Client: The target is bacterial thioredoxin. How does a small protein grip a patch where greasy side chains, which shun water, sit among charges that are costly to bury?

Target sequence: MNEITDNTYKDELAVIQPVILDFWAPWCQPCHAIAPVVEAIAAKYQDRIKICKVNADDNPLLTVKYDVRGLPTLILIKNSRAIDRRVGLVSQTHIESMIDHHSPTAALDEVTHAI

Starting minibinder, 87 residues: EFEELKRLLIEAAERDGNERLKRQMEEFLEEYGDKLSDDILFKILANMAKALFRLDVTGKSVTKRVEVEDDDGNRFEFEFEAEPPNQ

In silico complex, binder last:
Amino acid sequence: MNEITDNTYKDELAVIQPVILDFWAPWCQPCHAIAPVVEAIAAKYQDRIKICKVNADDNPLLTVKYDVRGLPTLILIKNSRAIDRRVGLVSQTHIESMIDHHSPTAALDEVTHAI
Amino acid sequence: EFEELKRLLIEAAERDGNERLKRQMEEFLEEYGDKLSDDILFKILANMAKALFRLDVTGKSVTKRVEVEDDDGNRFEFEFEAEPPNQ
């Protein structure tokens, strides 16, 4: 998964697909617990979304910019705008629901692929 | 980028009721805002933002001490703190 910083985020977020920002810190125990869940989602959705990690301890501009006040925080970015978020230790199903709710592909799939 | 961080940090301190950090930030900018480069000002504000974030997550007071050097070789040392409201 990509790691982005205060210096690189503009280029990393300039993409067509939605982006999830995974805010974490080395001292955050729940952040380590959710990491395998985020990794599984990254593999499952690799063509539909881009997942980027942000070390909140080292990237204060991004942390303030997205109003991150708790960890872990997952923020869904679409068209360079934050459109949804989940804070704390959340299940894989809740994260997938966030992605699927904001995905036009999921809506189209109901007709084409009998989802 | 400096102006965006400045605005966002002031808003965050106001939202949290952290009047001391807000005052420290305003006094720093008033005294040094036209004396230091935007890169150095950004570095100082970034450390204030980091202290506020640590306070928000942990609930514990945070003191930060930052040393910077300008293009002329002048060294500056700043100290600031983020404290919770006394609960």
């Amino acid at each position: 998964m990509n790691e982005i910083t205060d210096n690189t985020y503009k280029d990393e977020l300039a993409v067509i697909q939605p982006v999830i920002l995974d805010f974490w810190a080395p001292w955050c125990q729940p952040c380590h617990a959710i990491a395998p869940v985020v990794e599984a989602i990254a593999a499952k959705y690799q063509d539909r979304i881009k997942i980027c990690k942000v070390n909140a301890d080292d990237n204060p501009l991004l942390t303030v910019k997205y109003d991150v006040r708790g960890l872990p925080t997952l923020i869904l970015i679409k068209n360079s705008r934050a459109i949804d978020r989940r804070v704390g230790l959340v299940s894989q199903t809740h994260i997938e629901s966030m992605i699927d709710h904001h995905s036009p592909t999921a809506a189209l799939d109901e007709v084409t692929h009998a989802i | 980028e400096f102006e965006e961080l400045k605005r966002l940090l002031i808003e965050a301190a106001e939202r949290d009721g952290n009047e001391r950090l807000k005052r420290q930030m305003e006094e720093f900018l008033e005294e040094y805002g036209d004396k230091l480069s935007d890169d150095i000002l950004f570095k100082i504000l970034a450390n204030m933002a980091k202290a506020l974030f640590r306070l928000d997550v942990t609930g514990k007071s945070v003191t930060k001490r930052v040393e910077v050097e300008d293009d002329d070789g002048n060294r500056f040392e700043f100290e600031f703190e983020a404290e919770p409201p006394n609960q």

Consultant: It approaches with its first and third helices. Every structure and outcome here comes from prediction, with nothing measured. Each round alters the best design so far, the baseline, and residues are the binder's unless assigned to the target.

Client: How would you characterise Asp56 to Arg, in helix 3?

Consultant: Greatly improved predicted binding, so it becomes the baseline. Asp56 only grazes the target's Arg69. Arginine lies against that residue, despite their like charges, and forms a salt bridge with the target's Asp67. Its reach and charge probably outweigh the repulsion and some contacts lost elsewhere.

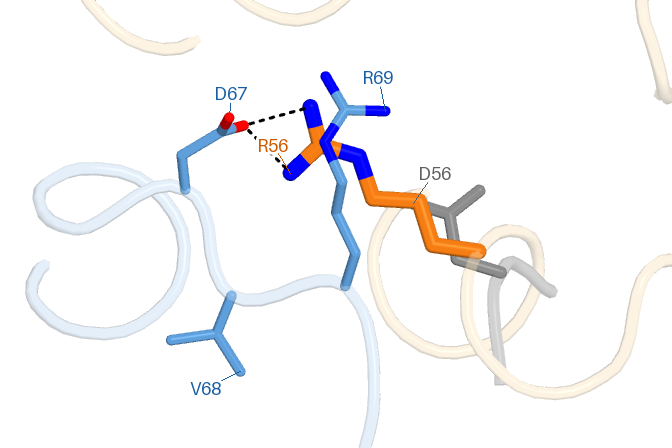
Asp56 to Arg beside target Asp67 and Arg69, with the old side chain gray, the new orange and target residues blue. The close-ups each come from a single predicted structure, whose polar contacts are dashed; the text goes by what most predictions agree on, which may be fewer bonds.

Client: Would Leu9 to Asp, Phe53 to Gly, Arg54 to Glu and Arg56 to Tyr outcompete that?

Consultant: No, the variant is predicted to lose badly, with no reliable placement. Glycine removes a ring nestled against the target's Trp27, Ala56, Thr63, Val68 and Leu71, and two salt-bridging arginines also go. Any of these losses could contribute.

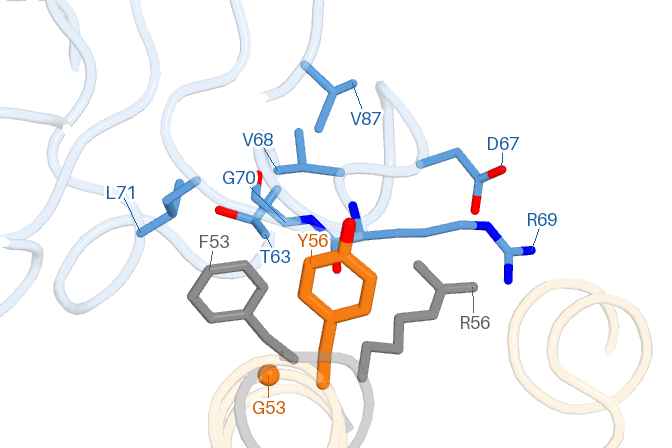
Phe53 to Gly and Arg56 to Tyr, overlaid on the earlier pose, near target Thr63, Asp67, Arg69 and Leu71.

Client: Are Glu1 to Gln, Leu9 to Glu, Ala46 to Met and Phe53 to Leu tolerated?

Consultant: No, much predicted affinity is lost, and the pose is uncertain. Leucine may underfill the ring's space, or Glu9 may sit poorly near the target's nonpolar Val64.

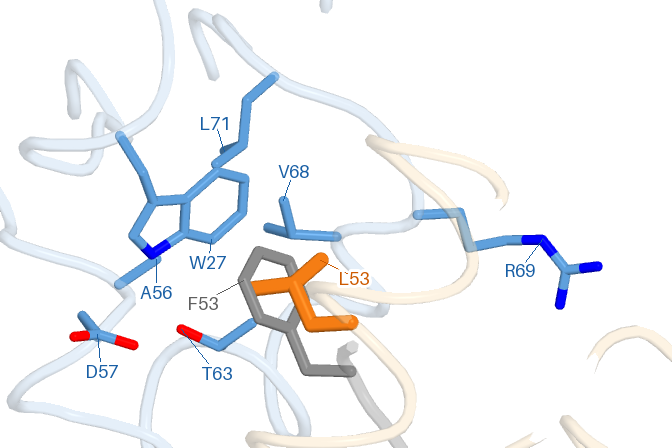
Phe53 to Leu among target Trp27, Ala56, Thr63 and Leu71.

Client: Is Leu5 to His, in helix 1, an upgrade?

Consultant: More of a predicted sidegrade, so the baseline stays. Either side chain rests on the target's Leu61, while nearby gains and losses apparently cancel.

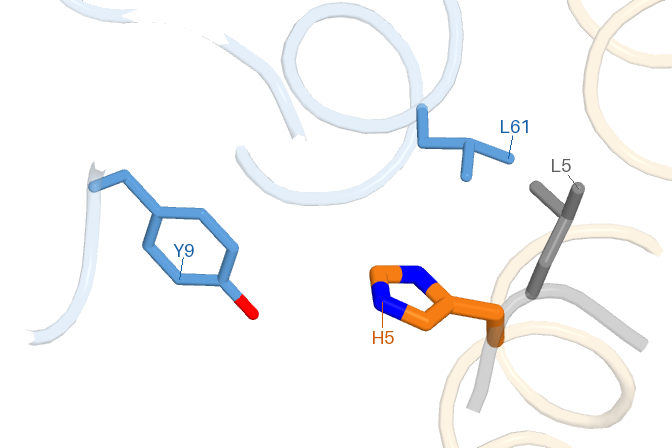
Leu5 to His beside target Tyr9 and Leu61.

Client: What does Leu8 to Met do to binding?

Consultant: It is predicted to impair it. This helix 1 position still touches the target's Lys65 and now its Leu61, while Lys50 leaves the target's Pro60. Those contacts don't clearly explain the decline.

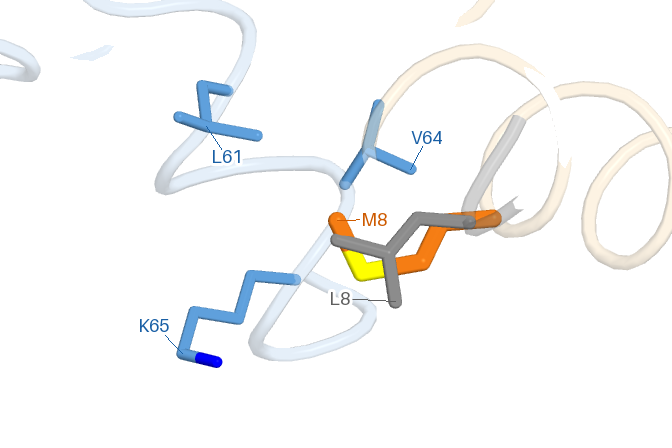
Leu8 to Met near target Leu61, Val64 and Lys65.

Client: Would Glu1 to Met, Lys64 to Gln and Glu77 to Asn beat the baseline?

Consultant: Plausibly yes, by prediction, and all three carry forward. Met1, in the terminal loop, settles against the target's Asp6 and Asn7; the other two lie on strands without lasting target contact. Removing an acid near the target's Asp6 may help, but no change is isolated.

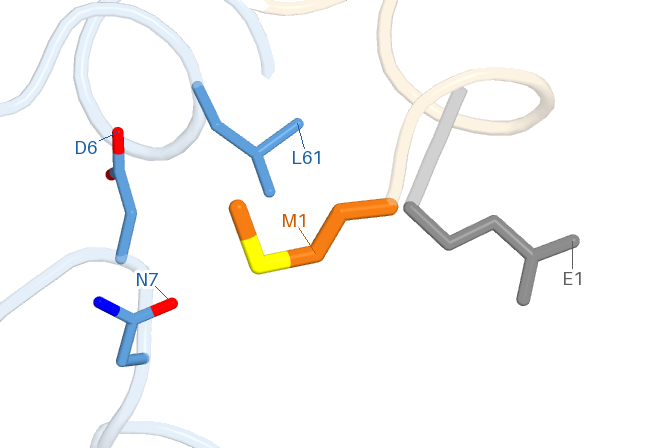
Glu1 to Met near target Asp6, Asn7 and Leu61.

Client: Does affinity survive Asp16 to Ser, Arg56 to Gln and Val57 to Glu?

Consultant: No, computed affinity drops sharply. Salt bridges vanish from Asp16, Arg56 and the unchanged Arg54 to the target's Arg69, Asp67 and Asp57 respectively. Glu57 also puts charge against the target's Trp27, so the damage may be shared.

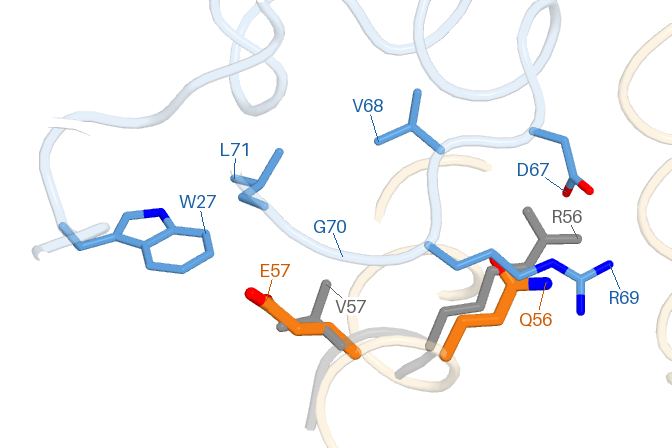
Arg56 to Gln and Val57 to Glu near target Trp27, Asp67 and Arg69.

Client: Is Ala13 to Leu an upgrade?

Consultant: Yes, a predicted upgrade, and it is kept. Neither residue steadily touches the target, so contacts offer no explanation. Leucine might brace helix 1 within the binder.

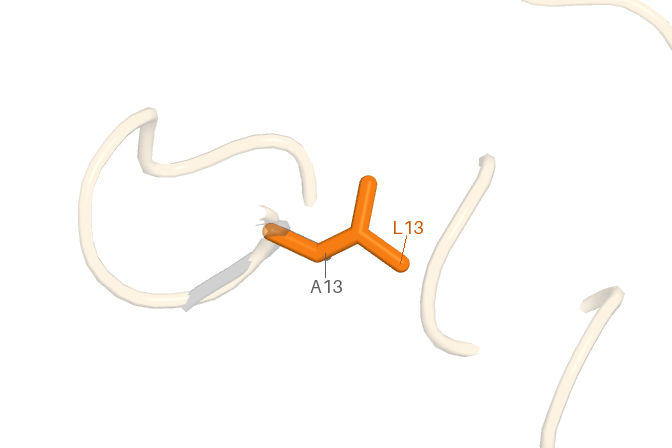
Ala13 to Leu, with no target residue close enough to draw.

Client: How does Leu5 to His fare on this baseline?

Consultant: Predicted binding is impaired. Histidine keeps the target's Leu61 and hydrogen-bonds to its Tyr9, but Met1 trades the target's Asp6, Asn7 and Leu61 for its Lys10. A new hydrogen bond may not repay a neighbour's displacement.

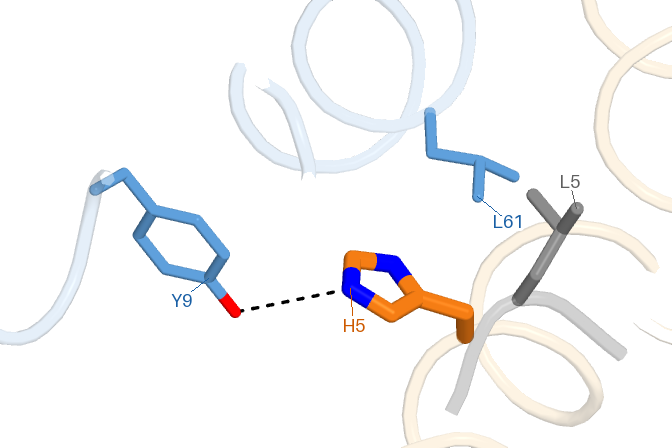
Leu5 to His with target Tyr9 and Leu61.

Client: Would Val57 to Leu outcompete the baseline?

Consultant: Plausibly not; they look evenly matched in prediction, and valine stays. From helix 3, leucine touches the target's Trp27 and adds its Gly70, but Phe53 loses that tryptophan, perhaps offsetting the gain.

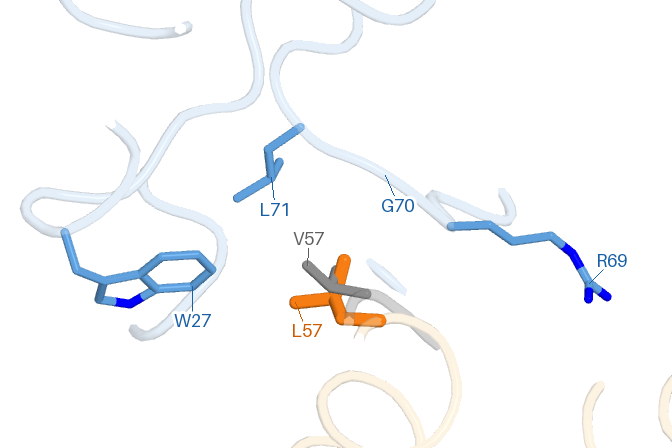
Val57 to Leu beside target Trp27 and Gly70.

Client: Are Leu5 to Ile, Lys50 to Tyr and Arg54 to Glu tolerated?

Consultant: No, predicted affinity falls steeply, and no dependable pose emerges. In the baseline, Lys50 and Arg54 both meet the target's Asp57. Removing both positive charges and adding an acid probably turns attraction into repulsion.

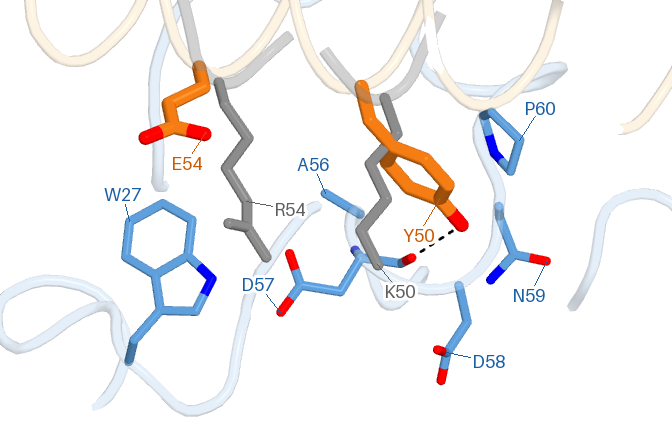
Lys50 to Tyr and Arg54 to Glu near target Trp27, Asp57 and Pro60.

Client: Do Met1 to Lys, Glu4 to Pro, Leu5 to Met and Ala49 to Leu make an upgrade?

Consultant: No, a large predicted downgrade. Positions 1 and 4 disengage, sacrificing Glu4's hydrogen bond to the target's Tyr9 and salt bridges to its Lys10 and Lys65. Arg56 loses its bridge too, and proline may distort helix 1. New packing on the target's Val64 apparently cannot compensate.

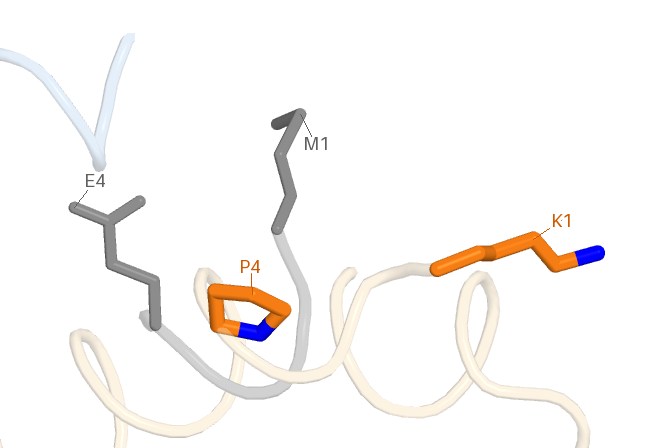
Glu4 to Pro and Met1 to Lys, with the old binder overlaid on the new pose and no target residue close enough to draw.

Client: What is the outcome of Glu4 to Lys, Ala12 to Lys and Arg54 to Lys?

Consultant: Severely impaired predicted binding. Lys4 keeps the hydrogen bond but faces like charges in the target's Lys10 and Lys65. Lys54 loses arginine's hold on the target's Trp27 and Asp57, so preserving charge need not preserve contacts. Both likely hurt, although Lys12 reaches the target's Val64 and Asp67.

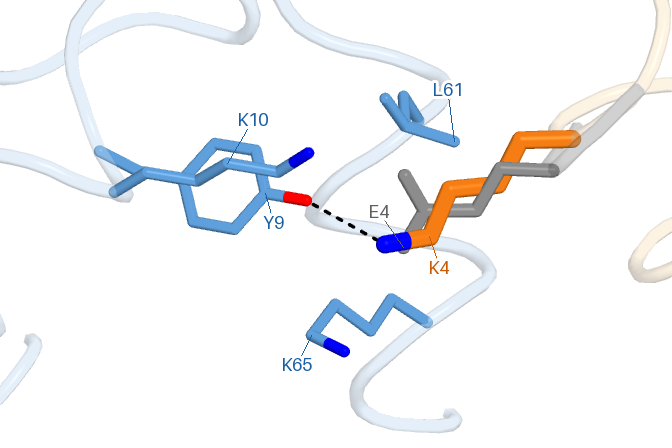
Glu4 to Lys near target Tyr9, Lys10 and Lys65.

Client: Would Val57 to Glu alone beat the baseline?

Consultant: No, it is expected to lose. Both residues touch the target's Trp27, but a carboxylate probably pays for shedding water against that ring.

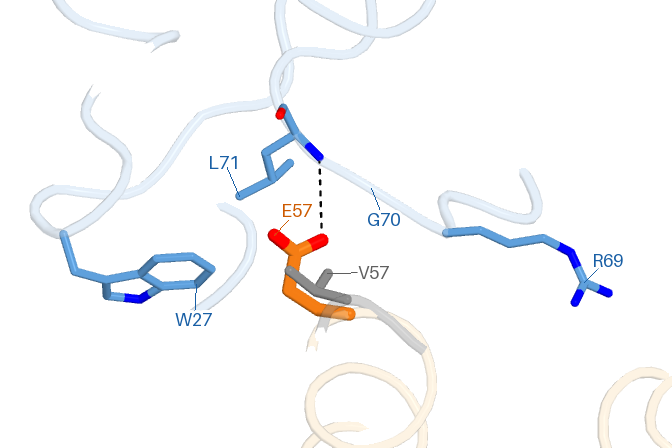
Val57 to Glu beside target Trp27 and Arg69.

Client: Can the binder tolerate Leu9 to Tyr, Phe53 to Val and Arg56 to Thr?

Consultant: No, modelled affinity is far lower. Position 9 still only brushes the target's Val64. Of the ring's partners, Val53 retains just the target's Thr63, and Thr56 cannot salt-bridge to its Asp67. These helix 3 losses are the likelier causes.

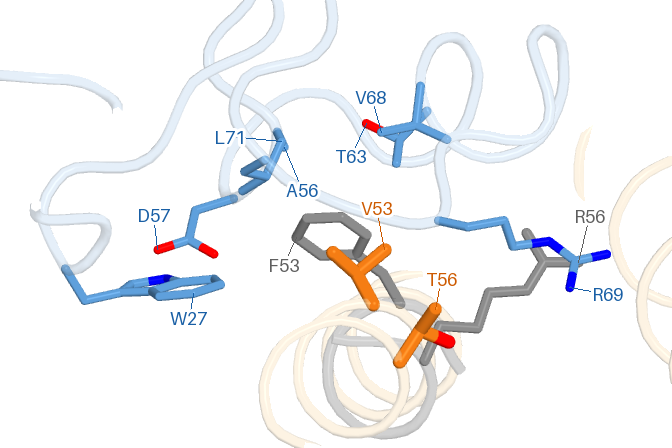
Phe53 to Val and Arg56 to Thr near target Trp27, Thr63, Arg69 and Leu71.

Client: Are Leu5 to His, Leu8 to Asp, Arg15 to Lys and Thr58 to Ser an upgrade?

Consultant: Yes, a predicted upgrade, and all four are kept. Asp8 gains a salt bridge to the target's Lys65. His5 lies against the target's Tyr9 and Leu61 and hydrogen-bonds to its Asp6 backbone. Lys15 preserves the bridge to the target's Asp67, while Ser58 makes no lasting contact. Since histidine alone brings no gain in earlier rounds, Asp8 is a tempting explanation, but credit belongs to the group.

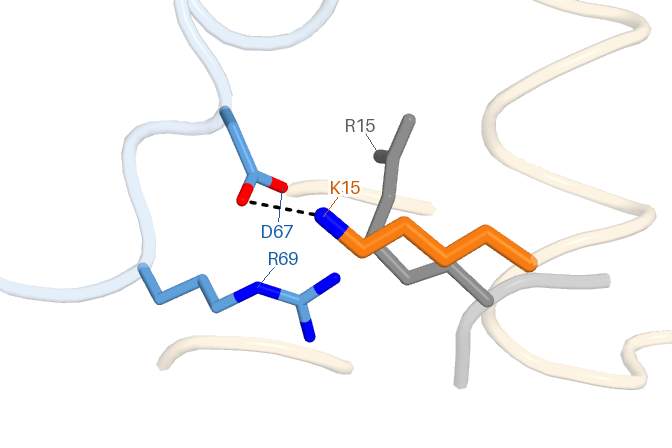
Arg15 to Lys beside target Asp67 and Arg69.

Client: How would you characterise Val57 to Ser?

Consultant: Impaired predicted binding, so valine stays. The small, polar serine loses the target's Trp27 and merely skims its Arg69, suggesting that the tryptophan needs nonpolar cover.

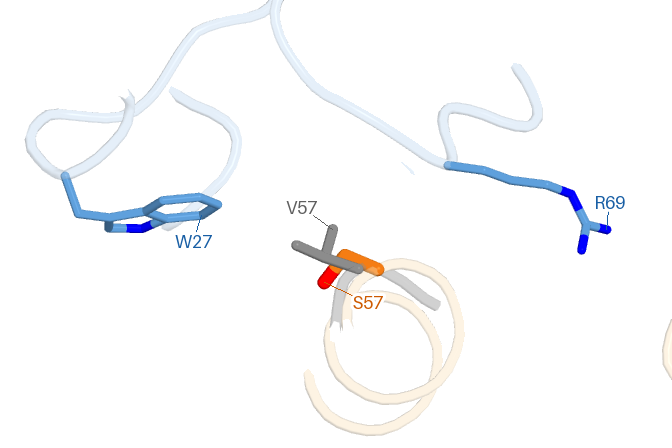
Val57 to Ser near target Trp27 and Arg69.

Client: Which design comes out best?

Consultant: The one carrying Met1, His5, Asp8, Leu13, Lys15, Arg56, Ser58, Gln64 and Asn77. It is predicted to bind far better than the start, with a confidently modelled interface.

Final sequence: MFEEHKRDLIEALEKDGNERLKRQMEEFLEEYGDKLSDDILFKILANMAKALFRLRVSGKSVTQRVEVEDDDGNRFNFEFEAEPPNQ

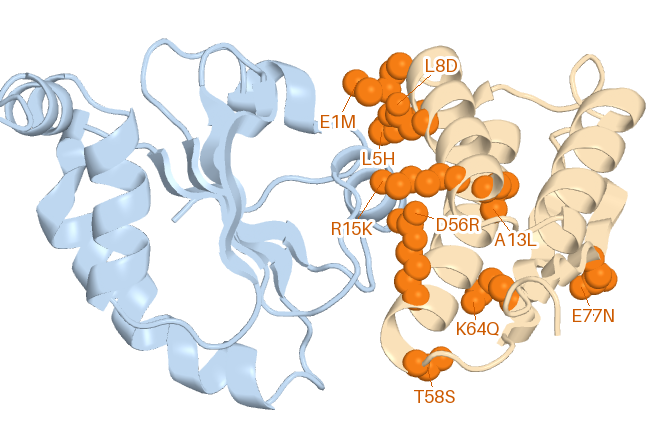
The final complex, target pale blue and binder pale orange, with side chains that differ from the start as orange spheres.

Client: So what does this target want?

Consultant: The predictions favor a nonpolar centre flanked by matched charges. On helix 3, that means Phe53 against the target's Ala56, Thr63 and Leu71, valine or leucine at 57 against its Trp27, and Arg56 reaching its Asp67, the clearest single gain. Lys50 and Arg54 seem worth keeping near the target's Asp57, though Arg54 is not among the final contacts.

On helix 1, they favor acids at 4 and 8 facing the target's lysines, a base at 15 for its Asp67, Asp16 for its Arg69, and leucine at 13, outside the interface. Histidine at 5 depends on its company.

They argue against glutamate or serine at 57 and methionine at 8. Shrinking Phe53, putting acids at 9 or 54, and placing proline or lysine at 4 also look costly, though that evidence comes only from combined changes.